# Nanobody mutations at the interface with a Methanosarcina siciliae mobile element protein

Target, mobile element protein from Methanosarcina siciliae: MVDGDRKNDLGYIFTSIDCTGRHVALKRGTFAEKILKKYRELTAELIKEGIEFAHIVARDPEDSRRRSYYRIIINPVEGRTDFTNIKVVVEETKDEYDEIVTAHLVRHLKTEKSEGGILYDAGFAGKS

Starting nanobody, numbered sequentially: QVQLQESGGGSVQAGGSLKLSCAASGRTFGIAEMGWFRQAPGQDREFVATILRNGRAQYADSVKGRFTISRDNAKNTGYLQMNSLKPEDTAVYYCAALRILDSRGLEYEPYWGQGTQVTVSS

In silico complex, binder last:
């Protein structure tokens, strides 16, 4: 029984299975040093929702090991009821978990040209 | 434009069950996510549950284990099965839908229903 030997002991905020069935992790250092320093309104829960309930997953146009998860969310700023978008960038690794490398809020879902384009689409499947 | 019509609300005793429906009509292609929110008098609208087209669902902590969200994509209809109802579940329940028009992410449209009353008596 390994219930006390979790990936949290290796410095992960969370590990999860994303919307495409891949194993993904968020490291404490990445969250604290890269994400929160720039985007204090982002929580680990919003980032996890971004990969588990993404509306679109797209290939990174400049790094073939990376993919971006886009999810339309209610604006996390207190008092706001408008919509915004979370973008979560994941890099494929040779380890047990692919790694979240950054996350931020963006005004538009961005699926600009990249070879191979869209990897996953939660709401558009009726056209394919 | 999409119209959302809720049904299935009403009055029940504590411990009872209700099933809400939300039928979408009009230009219903591209409904990526359907969900339920509720609002009690004097309170802000509160998230209850949401479901993606592929069946992945998320729930507010206050309803986990008691409520089940589902959708029938062929009928463009979402459902909320509410079991073990409590007086604090009393609210107007609003259906919401998010339509994404273009996979390139250029356009999306949120829609709200008009609401259906759920009243749970002690």
């Amino acid at each position: 029984m390994v219930d006390g030997d979790r990936k949290n002991d290796l410095g992960y905020i969370f590990t999860s299975i994303d919307c495409t069935g891949r194993h993904v992790a968020l490291k404490r250092g990445t969250f604290a040093e890269k994400i929160l320093k720039k985007y204090r309104e982002l929580t680990a829960e919003l980032i996890k929702e971004g990969i588990e309930f993404a509306h679109i997953v797209a290939r990174d146009p400049e790094d073939s090991r990376r993919r971006s998860y886009y999810r339309i969310i209610i604006n996390p700023v207190e008092g706001r009821t408008d919509f915004t978008n979370i973008k979560v960038v994941v890099e494929e690794t040779k380890d047990e978990y692919d790694e979240i490398v950054t996350a931020h809020l963006v005004r538009h879902l961005k699926t600009e040209k990249s070879e191979g384009g869209i990897l996953y689409d939660a709401g558009f499947a009726g056209k394919s | 434009q999409v119209q959302l019509q809720e049904s299935g609300g009403g009055s029940v005793q504590a411990g009872g069950s209700l099933k809400l429906s939300c039928a979408a009509s009009g230009r219903t292609f591209g409904i990526a996510e359907m969900g339920w929110f509720r609002q009690a008098p004097g309170q802000d609208r509160e998230f209850v549950a949401t479901i993606l087209r592929n069946g992945r669902a998320q729930y507010a902590d206050s309803v986990k284990g008691r409520f089940t969200i589902s959708r029938d994509n062929a009928k463009n209809t979402g459902y909320l099965q509410m079991n073990s109802l409590k007086p604090e579940d009393t609210a107007v329940y609003y259906c919401a839908a998010l339509r994404i028009l273009d996979s390139r992410g250029l356009e999306y449209e949120p829609y709200w229903g008009q609401g259906t009353q759920v009243t749970v008596s002690s």

All structures and outcomes described here are computed predictions that have not been verified by experiment.

## CDR contacts around target F53 and H55

The mutant E33D+N54T+L98R+L106F ranked far lower than the starting design. Binder E33 in CDR1 had formed a hydrogen bond to target H55 and a salt bridge with R71, while binder L98 in CDR3 had rested against target H55 and I72. The nanobody's N54 and L106 had been marginal contacts. The mutant could not be placed reliably, so its own contacts were unknown. A shorter acid at 33 and a charge beside I72 were both plausible causes.

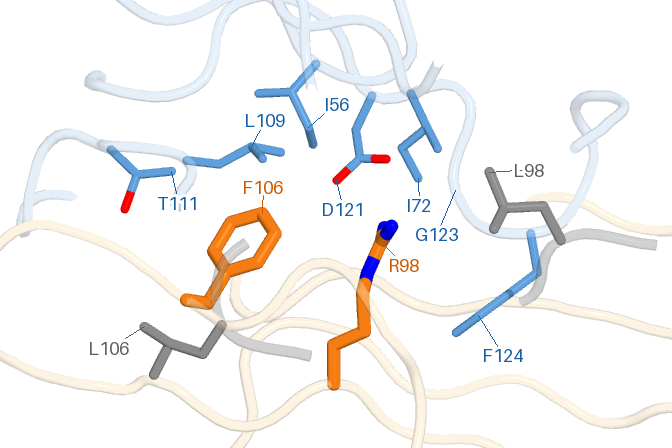
L106F and L98R near target I56, I72 and L109, with old side chains in gray, new ones in orange and target residues in blue. Each close-up shows one of several predicted models, with close polar atoms joined by dashes; the text goes by what most predictions agree on, which may be fewer bonds.

R56V alone ranked lower than the start. This CDR2 arginine had lain against target E52 and F53 and hydrogen-bonded to the E52 backbone. The mutant's placement was uncertain, but valine is short and has no side-chain donor, which suggested that the site needed arginine's reach and polar tip.

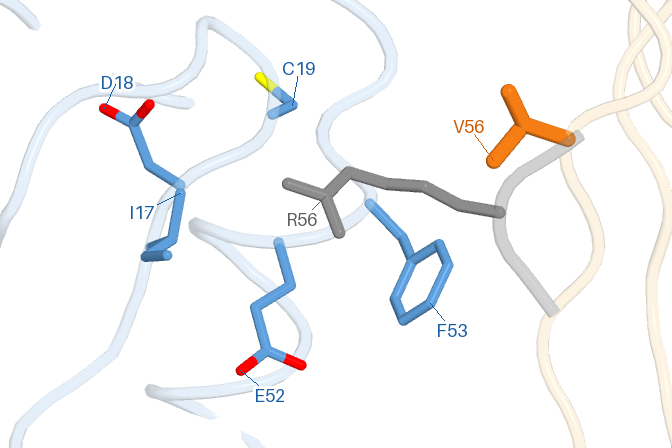
R56V with target I17, E52 and F53.

G30Q+L52E+I100L+D102V ranked far lower and gave no dependable complex. Binder L52 had packed against target F53 and binder I100 against target F124, whereas positions 30 and 102 had only grazed the target. Putting an acid against the F53 ring may have been costly, although no mutation was isolated.

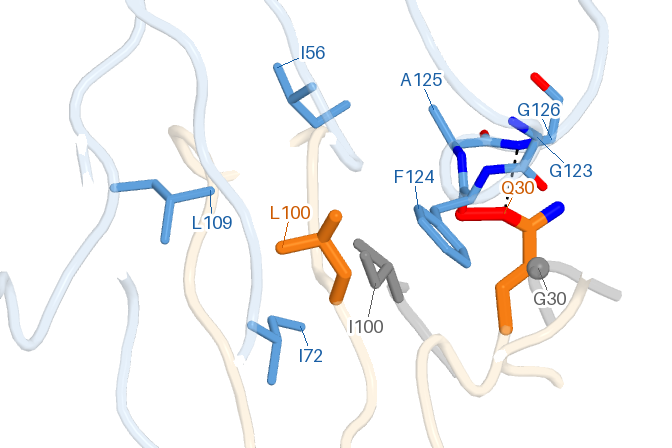
I100L and G30Q near target I56, G123 and F124.

A lower rank also followed A32V+R104N. Binder A32 had brushed target A122 and G123, and binder R104 had held no stable contact. The mutant's binding mode was unresolved, and these sparse contacts did not explain the decline.

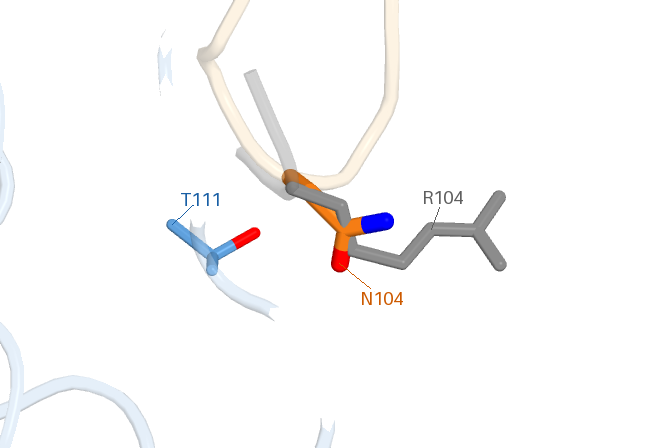
R104N near target T111, with the mutant superimposed on the earlier design's pose.

R56G+D102S ranked lower, again without a reliable placement. Glycine removed the binder side chain that had reached target E52 and F53, while D102 had made only slight contact with target F124. The result agreed with R56V in pointing to the arginine.

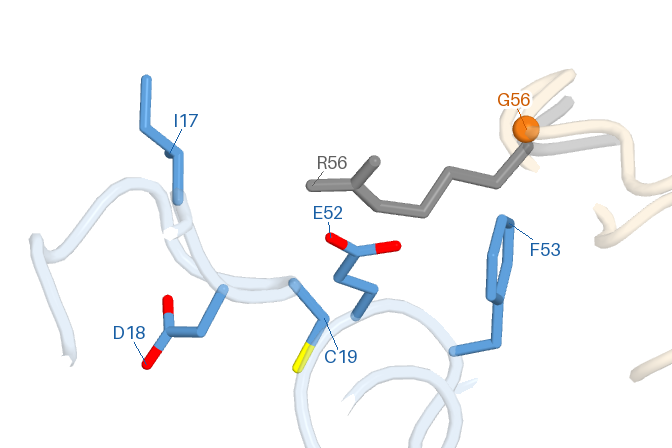
R56G with target I17, E52 and F53.

With E33R+L52K, the design ranked far lower and its pose was uncertain. The mutations reversed the charge that had paired with target R71 and replaced the leucine on target F53 with lysine. Repulsion from R71 and poorer hydrophobic packing were both reasonable explanations.

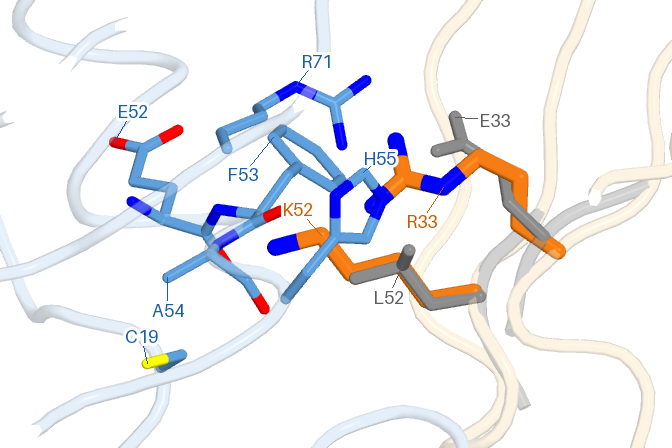
E33R and L52K near target F53, H55 and R71, overlaid on the earlier design's pose.

## CDR3 and the adjacent loops near target I72 and F83

A96G+P110I ranked far higher and became the working design. Position 96 of CDR3 had no lasting target contact as either residue. Binder I110 lay against target F83, as the proline had, and binder I100 gained packing on target I56. Isoleucine may have fitted the aromatic ring better, or removing proline and adding glycine may have let the loop settle differently. The two effects could not be separated.

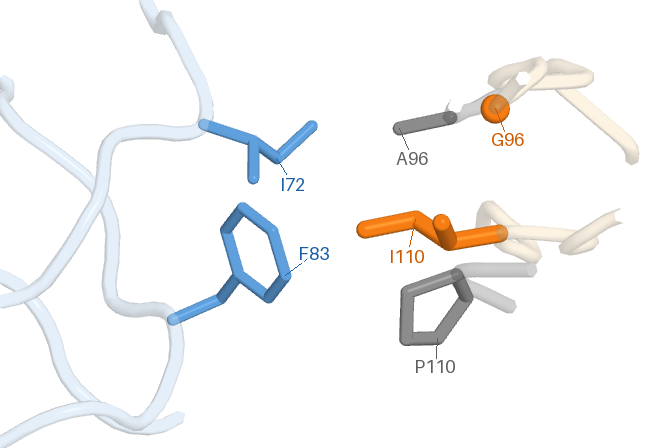
P110I and A96G with target I72 and F83.

E33L+N54L ranked far lower than the new working design and could not be positioned with confidence. Leucine at binder position 33 could supply neither the hydrogen bond to target H55 nor the salt bridge with R71. That loss seemed the likelier cause, since binder N54 had only skimmed target Y120, A125 and G126.

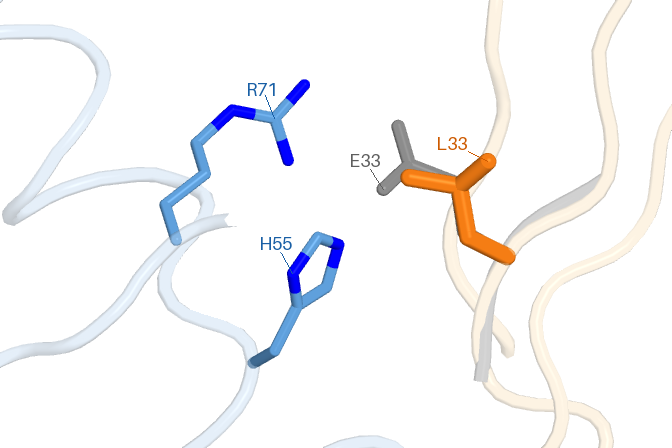
E33L beside target H55 and R71, placed on the earlier design's pose.

The pair A57I+Y108K likewise ranked far lower, with no trustworthy pose. Binder A57 in CDR2 had been at the edge of target F53, while Y108 in CDR3 had covered target I72 and L109. A flexible, charged lysine was probably a poor substitute for a ring on these aliphatic side chains.

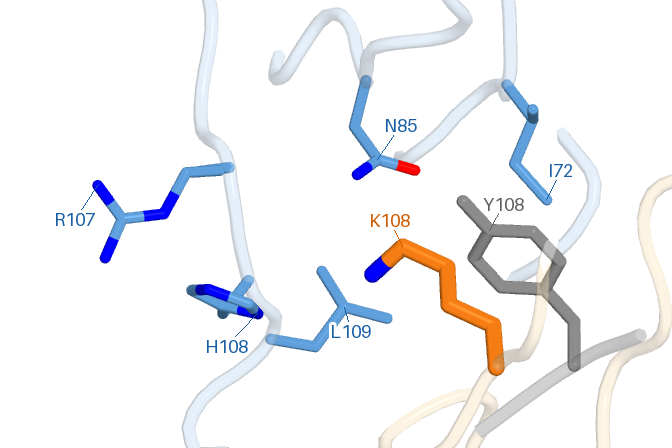
Y108K near target I72 and L109.

E33P+R56F+S103Q+G105I ranked far lower and left the complex poorly defined. It replaced the binder's partners in several polar contacts: E33 with target H55 and R71, R56 in a salt bridge with target E52, and S103 in a hydrogen bond to target D121. Binder G105 had been peripheral. Any of these losses could have contributed.

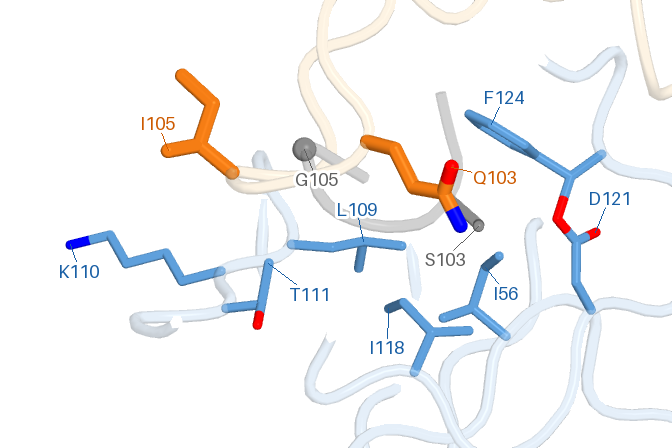
S103Q and G105I near target I56, L109, I118 and D121.

## CDR2 and CDR3 along target I118 to A125

R53K+L98F+S103D+G105Q ranked lower. Binder R53 had packed against target F124 and A125 and hydrogen-bonded to the A125 backbone, whereas K53 bonded to the G123 backbone instead. Binder F98 kept the leucine's contacts with target H55 and I72, and Q105 stayed peripheral. Binder D103 still lay against target I56, I118 and D121, but it lost serine's hydrogen bond and brought a negative charge close to D121. This repulsion was the most evident liability, though it was not tested alone.

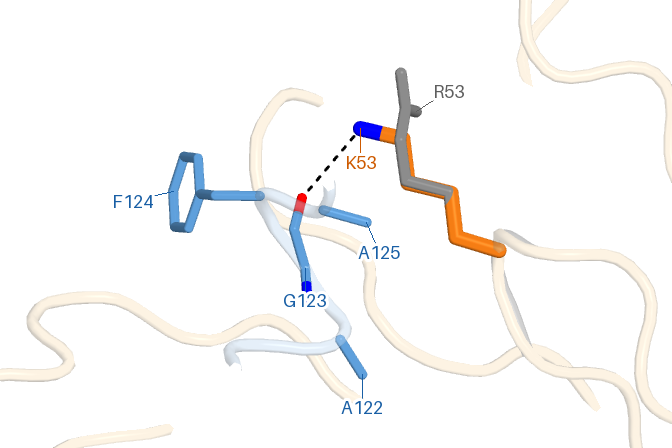
R53K with target A122, G123, F124 and A125.

I31T+L52I+R53W+Q58H ranked far lower, and no reliable arrangement emerged. Binder L52 and Q58 had both contacted target F53, with Q58 also hydrogen-bonding to target E49. Binder R53 had engaged target F124 and A125, while I31 had made little contact. Changing the shape of so much of CDR2 at once may have spoiled its fit.

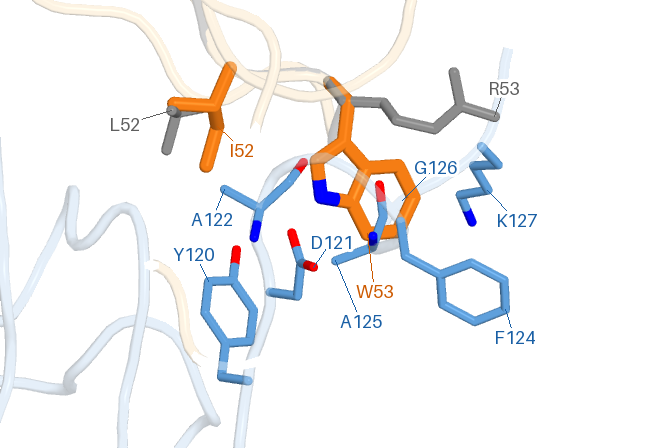
R53W and L52I near target D121, F124 and A125, superimposed on the earlier design's pose.

For I31L+A32S+L52F+I110P, the rank was far lower and the placement unclear. The mutant restored proline opposite target F83, enlarged the residue on target F53 and made the alanine against target A122 polar. The decline was consistent with a role for binder I110, but the accompanying mutations prevented a firm assignment.

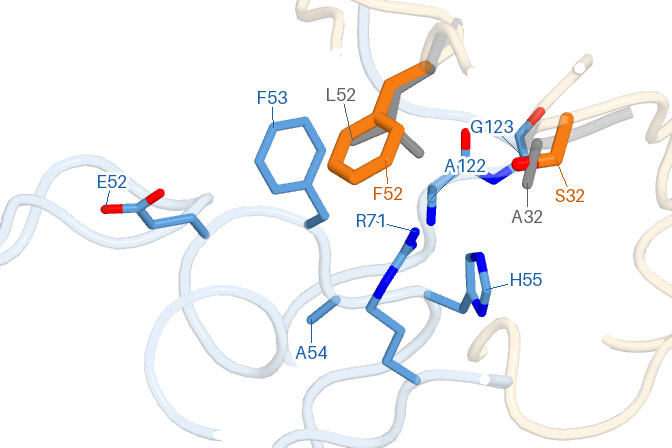
L52F and A32S near target F53, H55 and A122, overlaid on the earlier design's pose.

## CDR3 and CDR2 around target I56 and L109

G105R ranked higher and was carried into the working design. The CDR3 glycine had lightly touched target L109 and K110, and the arginine made no persistent target contact. The contacts therefore did not explain the gain, although an effect on loop conformation was possible.

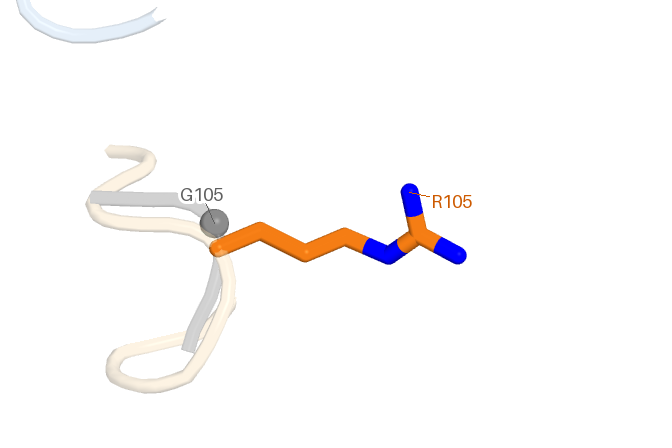
G105R, with no target residue near enough to be drawn.

I100F+Y108S ranked far lower than this working design. Binder F100 retained target H55 and I56 but lost the isoleucine's contact with D121. Binder S108 only grazed target I72, where tyrosine had covered both I72 and L109. Elsewhere, binder S103 lost its packing on target I118 and D121, while binder N54 gained contact with target A125. The pattern suggested that CDR3 had become less well seated.

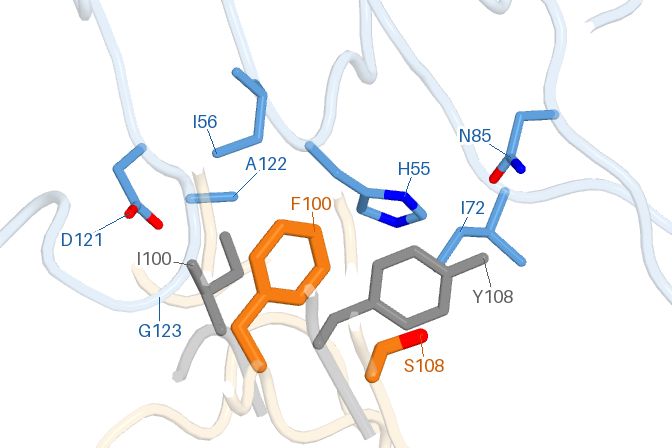
I100F and Y108S with target H55, I56, I72 and D121.

T50D+R53M+I100K+Y108M also ranked far lower and yielded no credible pose. Binder I100 had been packed against target H55, I56 and D121, Y108 against target I72 and L109, and R53 against target G123 and F124. Binder T50 had been only loosely near target R71. A charge at 100 and loss of the ring at 108 may both have weakened the hydrophobic contact.

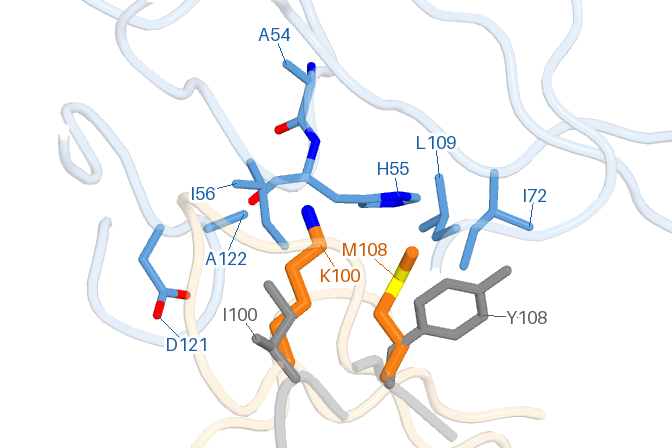
I100K and Y108M near target H55, I56, I72 and L109, placed on the earlier design's pose.

G30D+R53K+Q58R+L106F ranked higher and became the working design. Binder F106 kept the leucine's contacts with target I56, Y70, L109 and E112 and extended to K113 and S114. Binder R58 exchanged glutamine's hydrogen bonds to target E49 and R71 for a salt bridge with E49, at the price of a positive charge near R71. Binder K53 gave up target F124 but hydrogen-bonded to the G123 backbone, and D30 remained marginal.

Nearby, binder R56 lost its salt bridge with target E52 and gained a hydrogen bond to the target I17 backbone. Binder I100 added contact with target A122, and binder Y108 with target I56. Broader aromatic packing and the new charge pair were plausible sources of the gain, but neither was isolated. L106F and R53K had each appeared in a lower-ranking mutant, showing that a combination's result need not apply to each member.

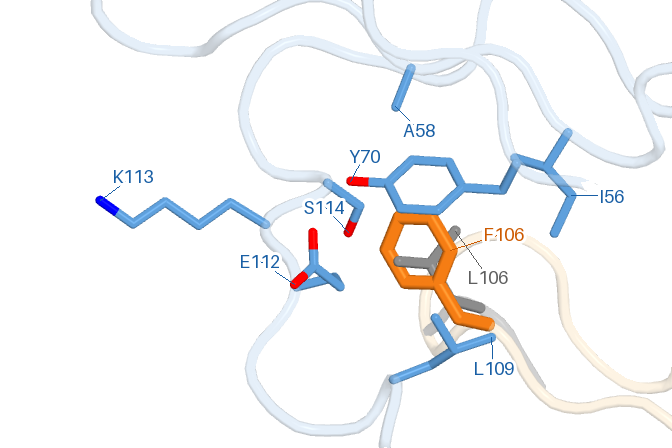
L106F with target I56, Y70, L109, E112, K113 and S114.

## The interface as a whole

The best design carried G30D+R53K+Q58R+A96G+G105R+L106F+P110I. It ranked far higher than the start, and its interface was predicted with confidence.

Best design: QVQLQESGGGSVQAGGSLKLSCAASGRTFDIAEMGWFRQAPGQDREFVATILKNGRARYADSVKGRFTISRDNAKNTGYLQMNSLKPEDTAVYYCGALRILDSRRFEYEIYWGQGTQVTVSS

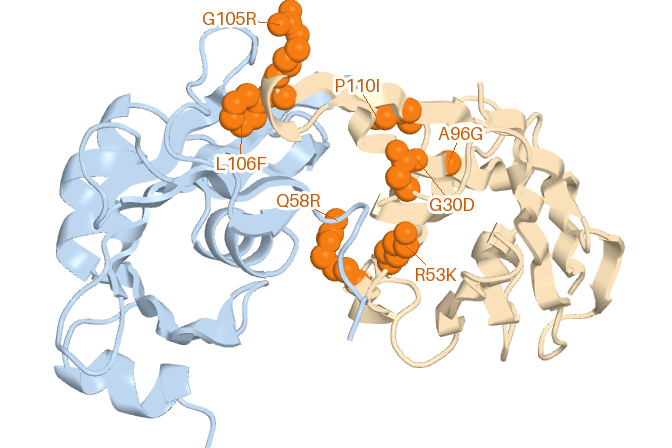
The whole final complex, with the target in pale blue, the binder in pale orange and side chains that differ from the start as orange spheres.

The predictions favored a largely hydrophobic CDR3 over target I56, I72, L109 and F83. In the best design, aliphatic L98 and I100 and aromatic F106 and Y108 covered the region around target I56 and I72. Binder I110 met target F83 together with framework residues F37 and W112.

Around this patch, the predictions favored matched polar partners: binder E33 for target H55 and R71, a long donor at 56 for the target I17 and E52 backbones, and a small, neutral serine at 103 for target D121. They also favored keeping binder L52 on target F53, and accommodated arginine at 58 beside target E49. Of these preferences, only that for R56 was supported by a single mutation, as was the unexplained benefit of R105.

The predictions argued against shortening binder R56 and, from combined mutations only, against replacing E33, L52 or Y108, putting charges at 98 or 100, or placing an acid next to target D121.